# Fitting a nanobody to a bacterial CYTH domain

How does a binder grip a surface where oily side chains lie among charges and polar backbone groups? Covering the oily parts is usually favorable, but a polar group that loses its water needs a new partner. That is the problem posed by this site on a bacterial CYTH domain-containing protein.

The target's sequence is: MAVEIERKWLVPGPLPGIVAAVAAEPIEQGYLVIAEDGSEARLRRKSGRPVLTVKSAGTLTRQETEIDLSEDQYAALWPATAGRRLTKDRHRLPDGIDVDVYTGALAGLIVAEVEFASESDADAFTAPDWFGTDVTADLAYKNHRLATRGRPDGA

The starting binder, a nanobody, is: QVQLVESGGGLVQAGGSLRLSCAASGRTSGILLMAWFRQAPGKEREFVAAVLRSGYASYADSVKGRFTISRDNAKNTVFLQMNSLKPEDTAVYYCAAIGVSRYGGKLKASLYWGQGTQVTVSS

This is the structural model for those sequences.
């Protein structure tokens, strides 16, 4: 039930050695429904486990709900996400920093994500020198936009 | 604990229209999303359309602009209006529903399937 507070940065150069040394975790995700009112239904393999995430608007839709799926359920639903998918390899660093190296159609994109316990912590955070542009407020870098529209800038 | 029954399939000439219905019965209060899939002989089951309880829908590219999914929450029924039908739309059409229930403070999904209804589009 915690509020998710997250900032994102582009990572423009090659991965630093400290990041490259961390074993990557493959992530795949795809969207069943993306609504203009903020509702979405998304499939993701999270830490090897398939999950359905449902987020909707209004009183009942102000909650983000994660629902565990069986492998059979995931396989049956995955075809429904065709054309609205992305893949990435996640390098998990100390201090809550995740570095996502996108793959497939999004290859060349690297995003650092940092989760915070409060807005004060987020405001006080000093990004490492190898972080590039802060894209937290740039909607083109939302994952559902990346999955449907690709990279905002050309390769 | 949820049963789905499709109806409305049949034989139609290319360019024609059909309307499929899927009625849900049983423990329907937890149904979050309803969908249509289809399976042609010798092919894998493929996604057609899905609709949330809110009425917002998503479609496969192959049917976008020709098919419309809709949902009557009071009757626990989903519909698929299929227009401008093509021979490649020939398939068994399956209704699906995702139900959610709470067990021990955790939410669990159930995926229900109907028995299917045949749609045949002749040229």
């Amino acid at each position: 039930m915690a509020v998710e507070i997250e900032r994102k940065w582009l990572v423009p150069g090659p991965l630093p050695g400290i990041v490259a040394a961390v074993a990557a975790e493959p992530i795949e995700q795809g969207y069943l429904v993306i609504a203009e009112d903020g509702s979405e239904a998304r499939l993701r393999r999270k830490s090897g486990r398939p999950v359905l995430t449902v987020k909707s608007a209004g009183t009942l839709t102000r909650q983000e709900t994660e629902i565990d799926l069986s492998e059979d359920q995931y396989a049956a639903l995955w075809p429904a996400t065709a054309g609205r998918r992305l893949t990435k390899d996640r390098h998990r660093l100390p201090d809550g920093i995740d570095v996502d190296v996108y793959t497939g159609a999004l290859a060349g994109l690297i995003v650092a994500e940092v989760e915070f316990a409060s807005e004060s912590d987020a405001d006080a955070f000093t990004a490492p020198d190898w972080f590039g542009t802060d894209v937290t407020a740039d909607l083109a870098y939302k994952n559902h936009r990346l999955a449907t529209r690709g990279r905002p800038d050309g390769a | 604990q949820v049963q789905l029954v499709e109806s409305g399939g049949g034989l139609v000439q290319a360019g024609g229209s059909l309307r499929l219905s899927c009625a849900a019965s049983g423990r329907t209060s937890g149904i979050l999303l309803m969908a249509w899939f289809r399976q042609a002989p010798g092919k894998e089951r493929e996604f057609v359309a899905a609709v949330l309880r809110s009425g917002y829908a998503s479609y496969a590219d192959s049917v976008k602009g020709r098919f419309t999914i809709s949902r009557d929450n009071a009757k626990n029924t989903v519909f698929l209006q299929m227009n401008s039908l093509k021979p490649e739309d020939t398939a068994v059409y399956y209704c699906a529903a995702i139900g959610v229930s709470r067990y021990g403070g955790k939410l669990k999904a159930s995926l229900y399937w109907g028995q299917g209804t045949q749609v045949t589009v002749s040229s």

Numbering runs sequentially along each chain, without an antibody scheme. All structures and binding effects here are inferred by computation, not observed.

In the starting model, the binder's CDR3 loop lies against target L52, I67, Q73 and L77. CDR2 meets the target strand from L32 to A35, CDR1 touches target V54, and the framework covers target A80. Each mutant is built from and compared with the best design so far, the incumbent.

## 1. L32F

Is L32F an improvement over the starting design? No, it is predicted to be on par. In CDR1, the binder's leucine rests against target V54, and phenylalanine extends that contact to target L52 and I67. There appears to be room for a ring, but touching more hydrophobic surface brings no clear reward. Leucine stays.

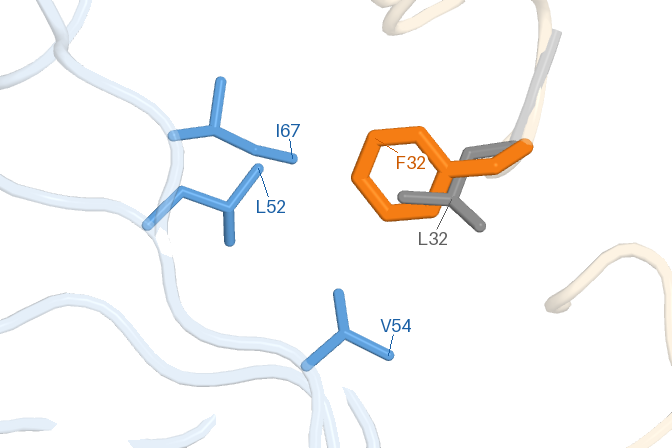
L32F, with the old side chain in gray, the new one in orange, and target L52, V54 and I67 in blue. Here and below, any dashes link polar atoms that lie close in one sampled model; only those that persist from model to model count as bonds in the text.

## 2. V100M

Would you expect V100M to improve on the incumbent? No, the prediction is a step backward. This CDR3 valine sits against target I67, while the methionine mutant cannot be placed reliably. Exchanging a compact, branched side chain for a flexible one may loosen the fit, though that is conjecture. Valine is retained.

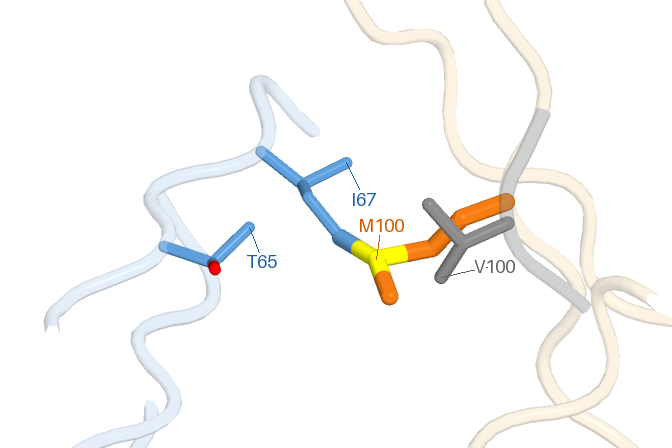
V100M beside target T65 and I67.

## 3. K106R

Gain, loss or no change from K106R? A large predicted gain, and the mutant becomes the incumbent. The CDR3 lysine has no lasting contact with the target, whereas arginine forms a salt bridge with target D68. Both are positive, so the advantage probably lies in arginine's flat guanidinium group, which pairs well with a carboxylate. It also comes near the positive target R49, apparently at an affordable cost.

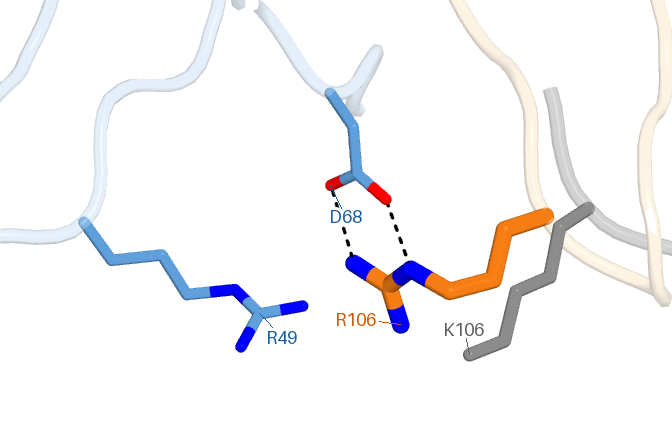
K106R with target R49 and D68.

## 4. L111M

Does L111M push the modelled affinity up or down? Neither direction, it seems. In CDR3, leucine lies against Q73 and L77 of a target helix. Methionine keeps L77 and trades Q73 for A76. One hydrophobic side chain seems to cover this helix about as well as the other, so the incumbent stands.

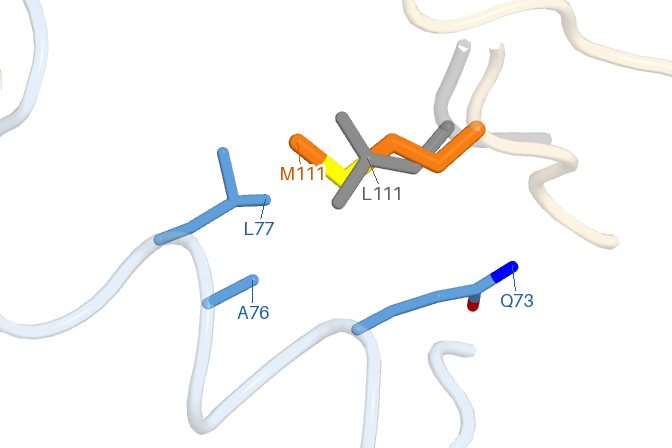
L111M near target Q73, A76 and L77.

## 5. L107A

Is L107A a better binder than the incumbent? No, it is predicted to be far worse. This CDR3 leucine presses against target I67 while its backbone hydrogen-bonds to the backbone of target D68. The alanine mutant yields no trustworthy arrangement. Alanine could make the same backbone bond, which suggests that the larger side chain helps hold the loop in position.

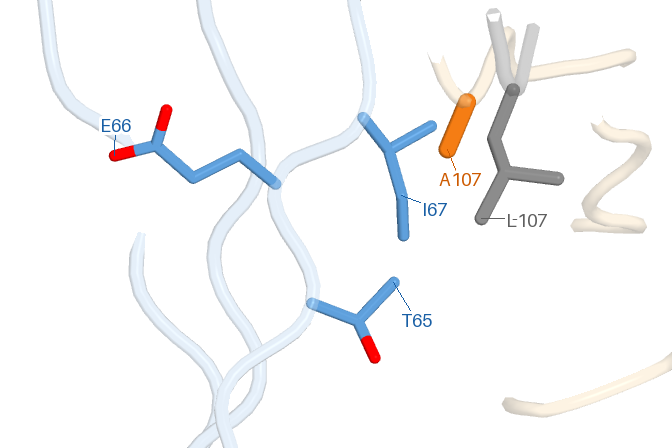
L107A alongside target T65, E66 and I67.

## 6. A109M

Can you say whether A109M is predicted to improve on the incumbent? It is not, and the setback is large. The backbone of this CDR3 alanine hydrogen-bonds to target Q73 and to the backbone of target D68. With methionine, the binder's placement becomes uncertain. Where backbones approach so closely, there is plausibly little room for a long side chain. Alanine remains.

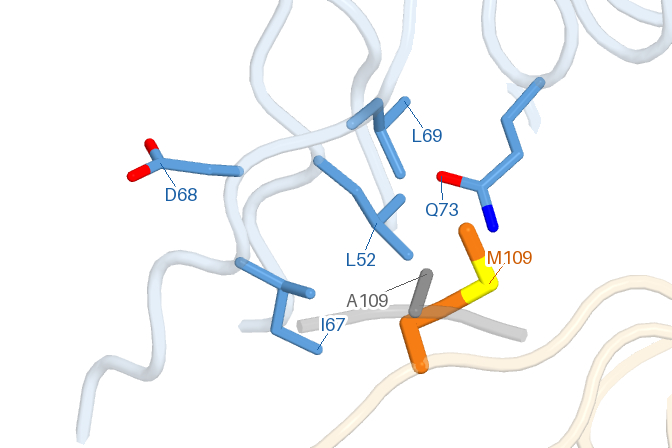
A109M among target L52, I67, D68, L69 and Q73.

## 7. Y56G

Does Y56G bring a gain, a loss or no change? A predicted gain, and it joins K106R in the incumbent. The CDR2 tyrosine leans on target A35 and D37, while glycine only grazes target V33 and A35. Nearby, however, binder S58 acquires a hydrogen bond to the backbone of target I34. Losing the ring, or gaining glycine's backbone freedom, may let the loop settle better against the strand.

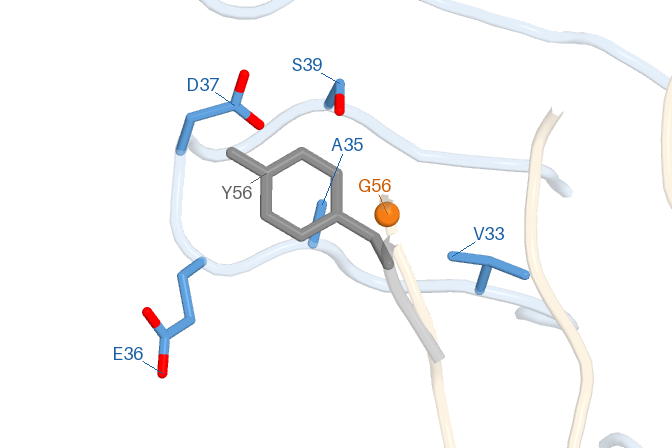
Y56G with target V33, A35, E36, D37 and S39.

## 8. A57T

Which way does A57T move the predicted affinity? Neither way to any clear degree. Both alanine and threonine at this CDR2 position merely brush target V33 and I34. Binder S58 switches its hydrogen bond from the backbone of target I34 to that of target L32, and binder F37 leaves target A80. These shifts seem to have little net effect, and the mutation is not kept.

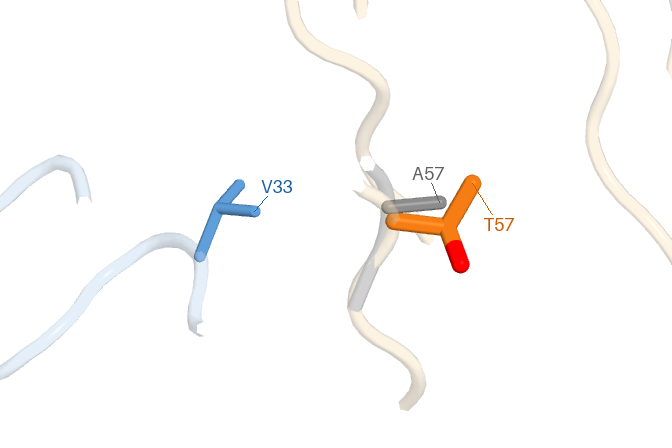
A57T next to target V33.

## 9. G56W

Is G56W an improvement over the incumbent? No, it is computed to be a long step backward. Tryptophan replaces glycine's faint contacts with packing against target A35, D37 and S39, and the hydrogen bond from binder S58 moves from target I34 to target L32. A57T makes that same switch harmlessly, so the likelier trouble is a bulky ring beside polar target residues. Glycine stays.

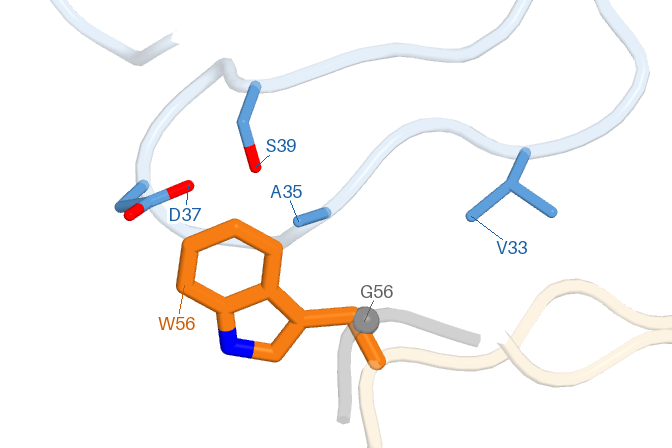
G56W beside target V33, A35, D37 and S39.

## 10. Y103V

Would you expect Y103V to beat the incumbent? No, the two are predicted to be roughly equal. Neither tyrosine nor valine at this CDR3 position keeps up a contact with the target, which probably explains why so marked a change in shape matters so little. Tyrosine is left in place.

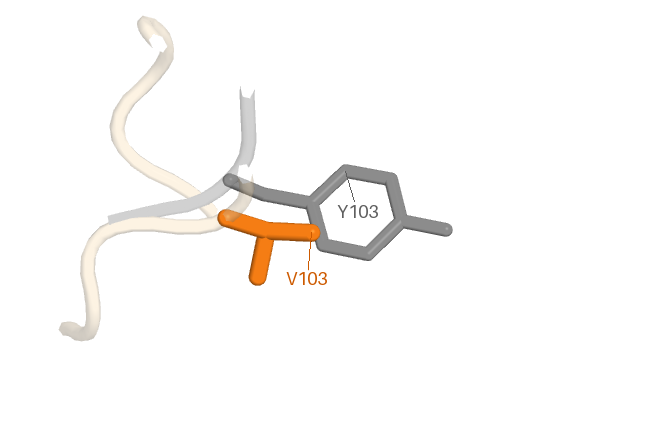
Y103V, with no target residue near enough to be drawn.

## 11. L32F

Gain, loss or no change from L32F, now alongside Y56G+K106R? No predicted change. Phenylalanine again reaches beyond target V54 to L52 and I67. Elsewhere, binder S58 gains a hydrogen bond to the backbone of target L32, and binder F37 loses touch with target A80. The wider contact still earns no clear advantage, so CDR1 keeps its leucine.

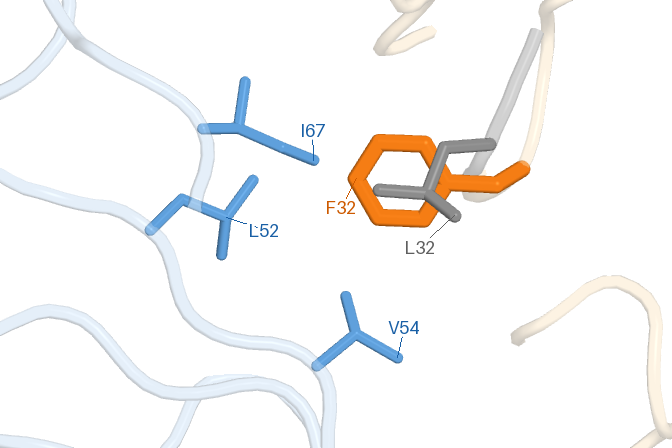
L32F with target L52, V54 and I67.

## 12. R106F

In your view, does R106F push affinity up or down? Sharply down, by prediction. Phenylalanine cannot form the salt bridge to target D68 and finds no stable contact in its place. Binder L32 also loses target V54, and binder S58 loses target V33. Since lysine falls well short too, this position seems to need both the charge and the shape of arginine, which is retained.

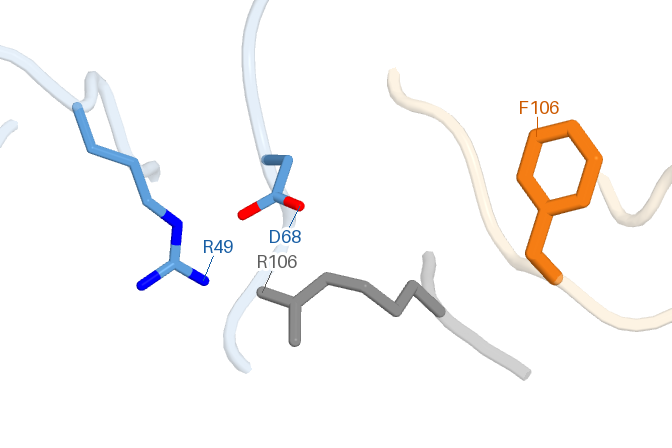
R106F near target R49 and D68.

## 13. V100W

Does V100W improve on the incumbent? No, it is modelled as on par, and valine stays. Tryptophan lies against target I67 just as valine does, and binder L32 now touches I67 as well. If so large a residue is tolerated, size alone cannot account for methionine's poorer result. The contacts leave that difference unexplained.

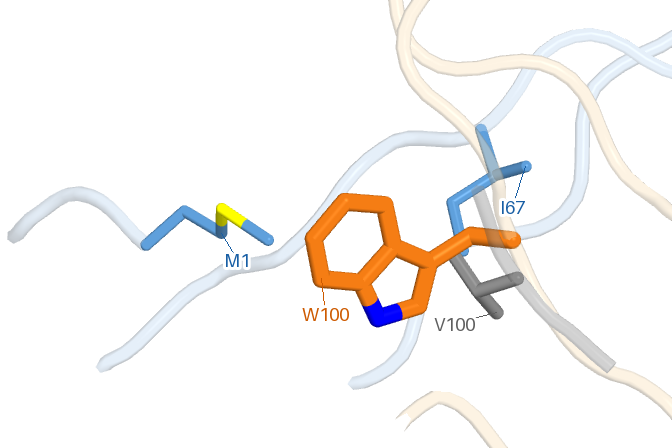
V100W with target M1 and I67.

## 14. S58D

Would you say S58D is predicted to improve on the incumbent? Yes, it is an improvement, and it is carried forward. Aspartate at this CDR2 position preserves serine's contact with target V33 and its hydrogen bond to the backbone of target I34. It adds packing against I34 and a salt bridge with target R84. In the binder's framework, F47 picks up target L32 while F37 loses target A80. The new charge pair is the likeliest source of the benefit.

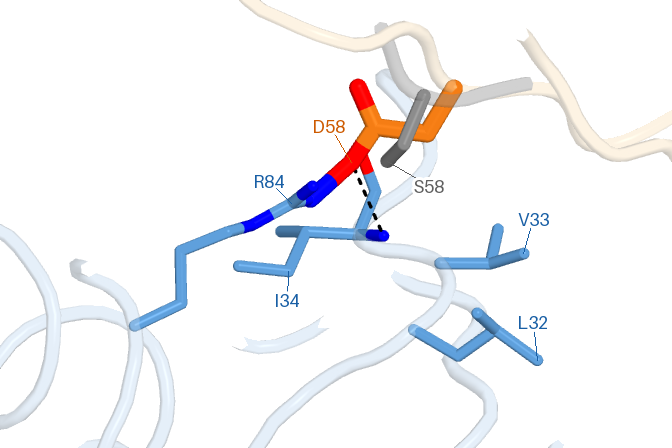
S58D among target L32, V33, I34 and R84.

## 15. G56V

Is G56V a gain, a loss or neither? A predicted loss. Glycine skims target V33, A35 and S39, whereas valine bears directly on A35. Meanwhile, binder L33 and F47 lose target L32, and binder L52 loses target V33. The branched side chain may prop the binder away from the strand, and it is not adopted.

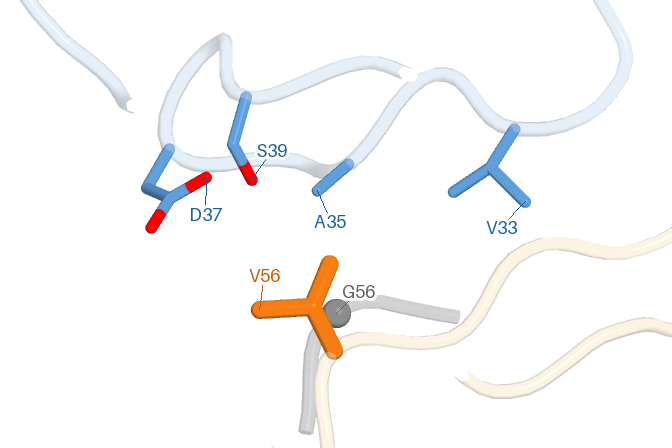
G56V near target V33, A35, D37 and S39.

## 16. G56L

Does G56L send the computed affinity up or down? Down, so glycine remains. Leucine meets target A35 and D37, and binder F37 regains target A80, so lost contacts do not explain this result. Tyrosine, tryptophan, valine and leucine all trail glycine, suggesting that the loop benefits from minimal bulk or from a backbone shape that glycine adopts easily.

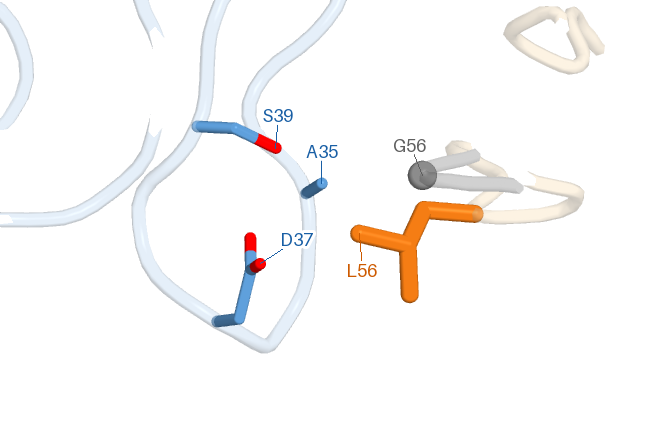
G56L alongside target V33, A35, D37 and S39.

## 17. L52K

Is L52K an improvement over the incumbent? No, it is predicted to be much worse. The binder's CDR2 leucine rests on target V33, and the lysine mutant has no dependable modelled position. A charged group is costly to strip of water, and a valine offers it nothing to pair with, which may explain the decline. Leucine is kept.

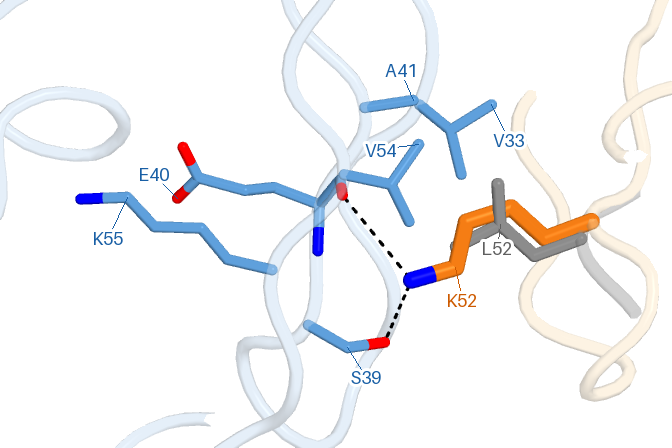
L52K with target V33, S39, E40, A41, V54 and K55.

## 18. S110D

Do you expect S110D to do better than the incumbent? No, the prediction is roughly equal, and serine stays. Either residue at this CDR3 position makes only glancing contact with target Q73. Unlike binder D58, this aspartate forms no salt bridge to the target, which may be why its charge adds nothing.

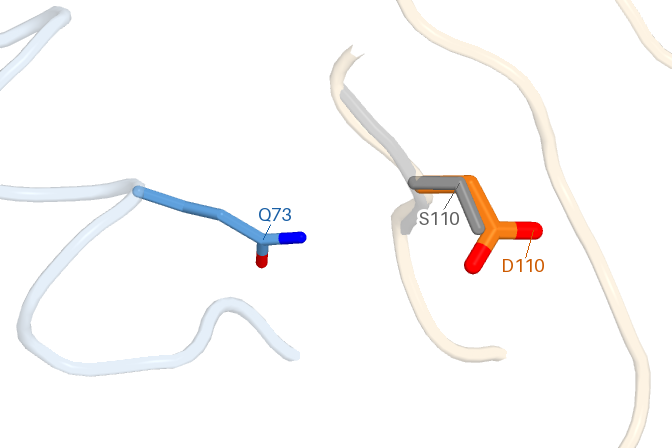
S110D beside target Q73.

## What this target asks of a binder

The best design overall is Y56G+S58D+K106R, predicted to bind far better than the start.

Its sequence is: QVQLVESGGGLVQAGGSLRLSCAASGRTSGILLMAWFRQAPGKEREFVAAVLRSGGADYADSVKGRFTISRDNAKNTVFLQMNSLKPEDTAVYYCAAIGVSRYGGRLKASLYWGQGTQVTVSS

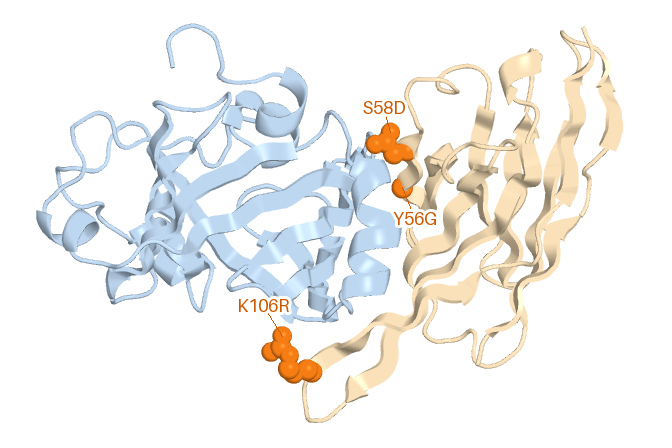
The whole final complex, with the target in pale blue, the binder in pale orange and the side chains that differ from the start as orange spheres.

The final interface is modelled with confidence, and the predictions favor hydrophobic packing supported by specific charge pairs. Arginine at binder position 106 pairs with target D68, and aspartate at 58 pairs with target R84.

In CDR3, binder V100 and L107 cover target I67, binder I98 meets target L52 and L77, and binder L111 lies on target Q73 and L77. The backbones of binder L107 and A109 bond to that of target D68, and here the predictions favor a full leucine at 107 and a small residue at 109. In CDR2, they favor leucine at 52, against target V33, and glycine at 56. Binder L32, L33 and F47 complete the hydrophobic contact.

The predictions argue against adding bulk at binder positions 56 or 109, trimming 107 to alanine, placing lysine at 52 or methionine at 100, and giving up arginine at 106. Aromatic rings at 32 and 100 are tolerated but bring no expected gain. Added charge is favored where it finds a partner on the target.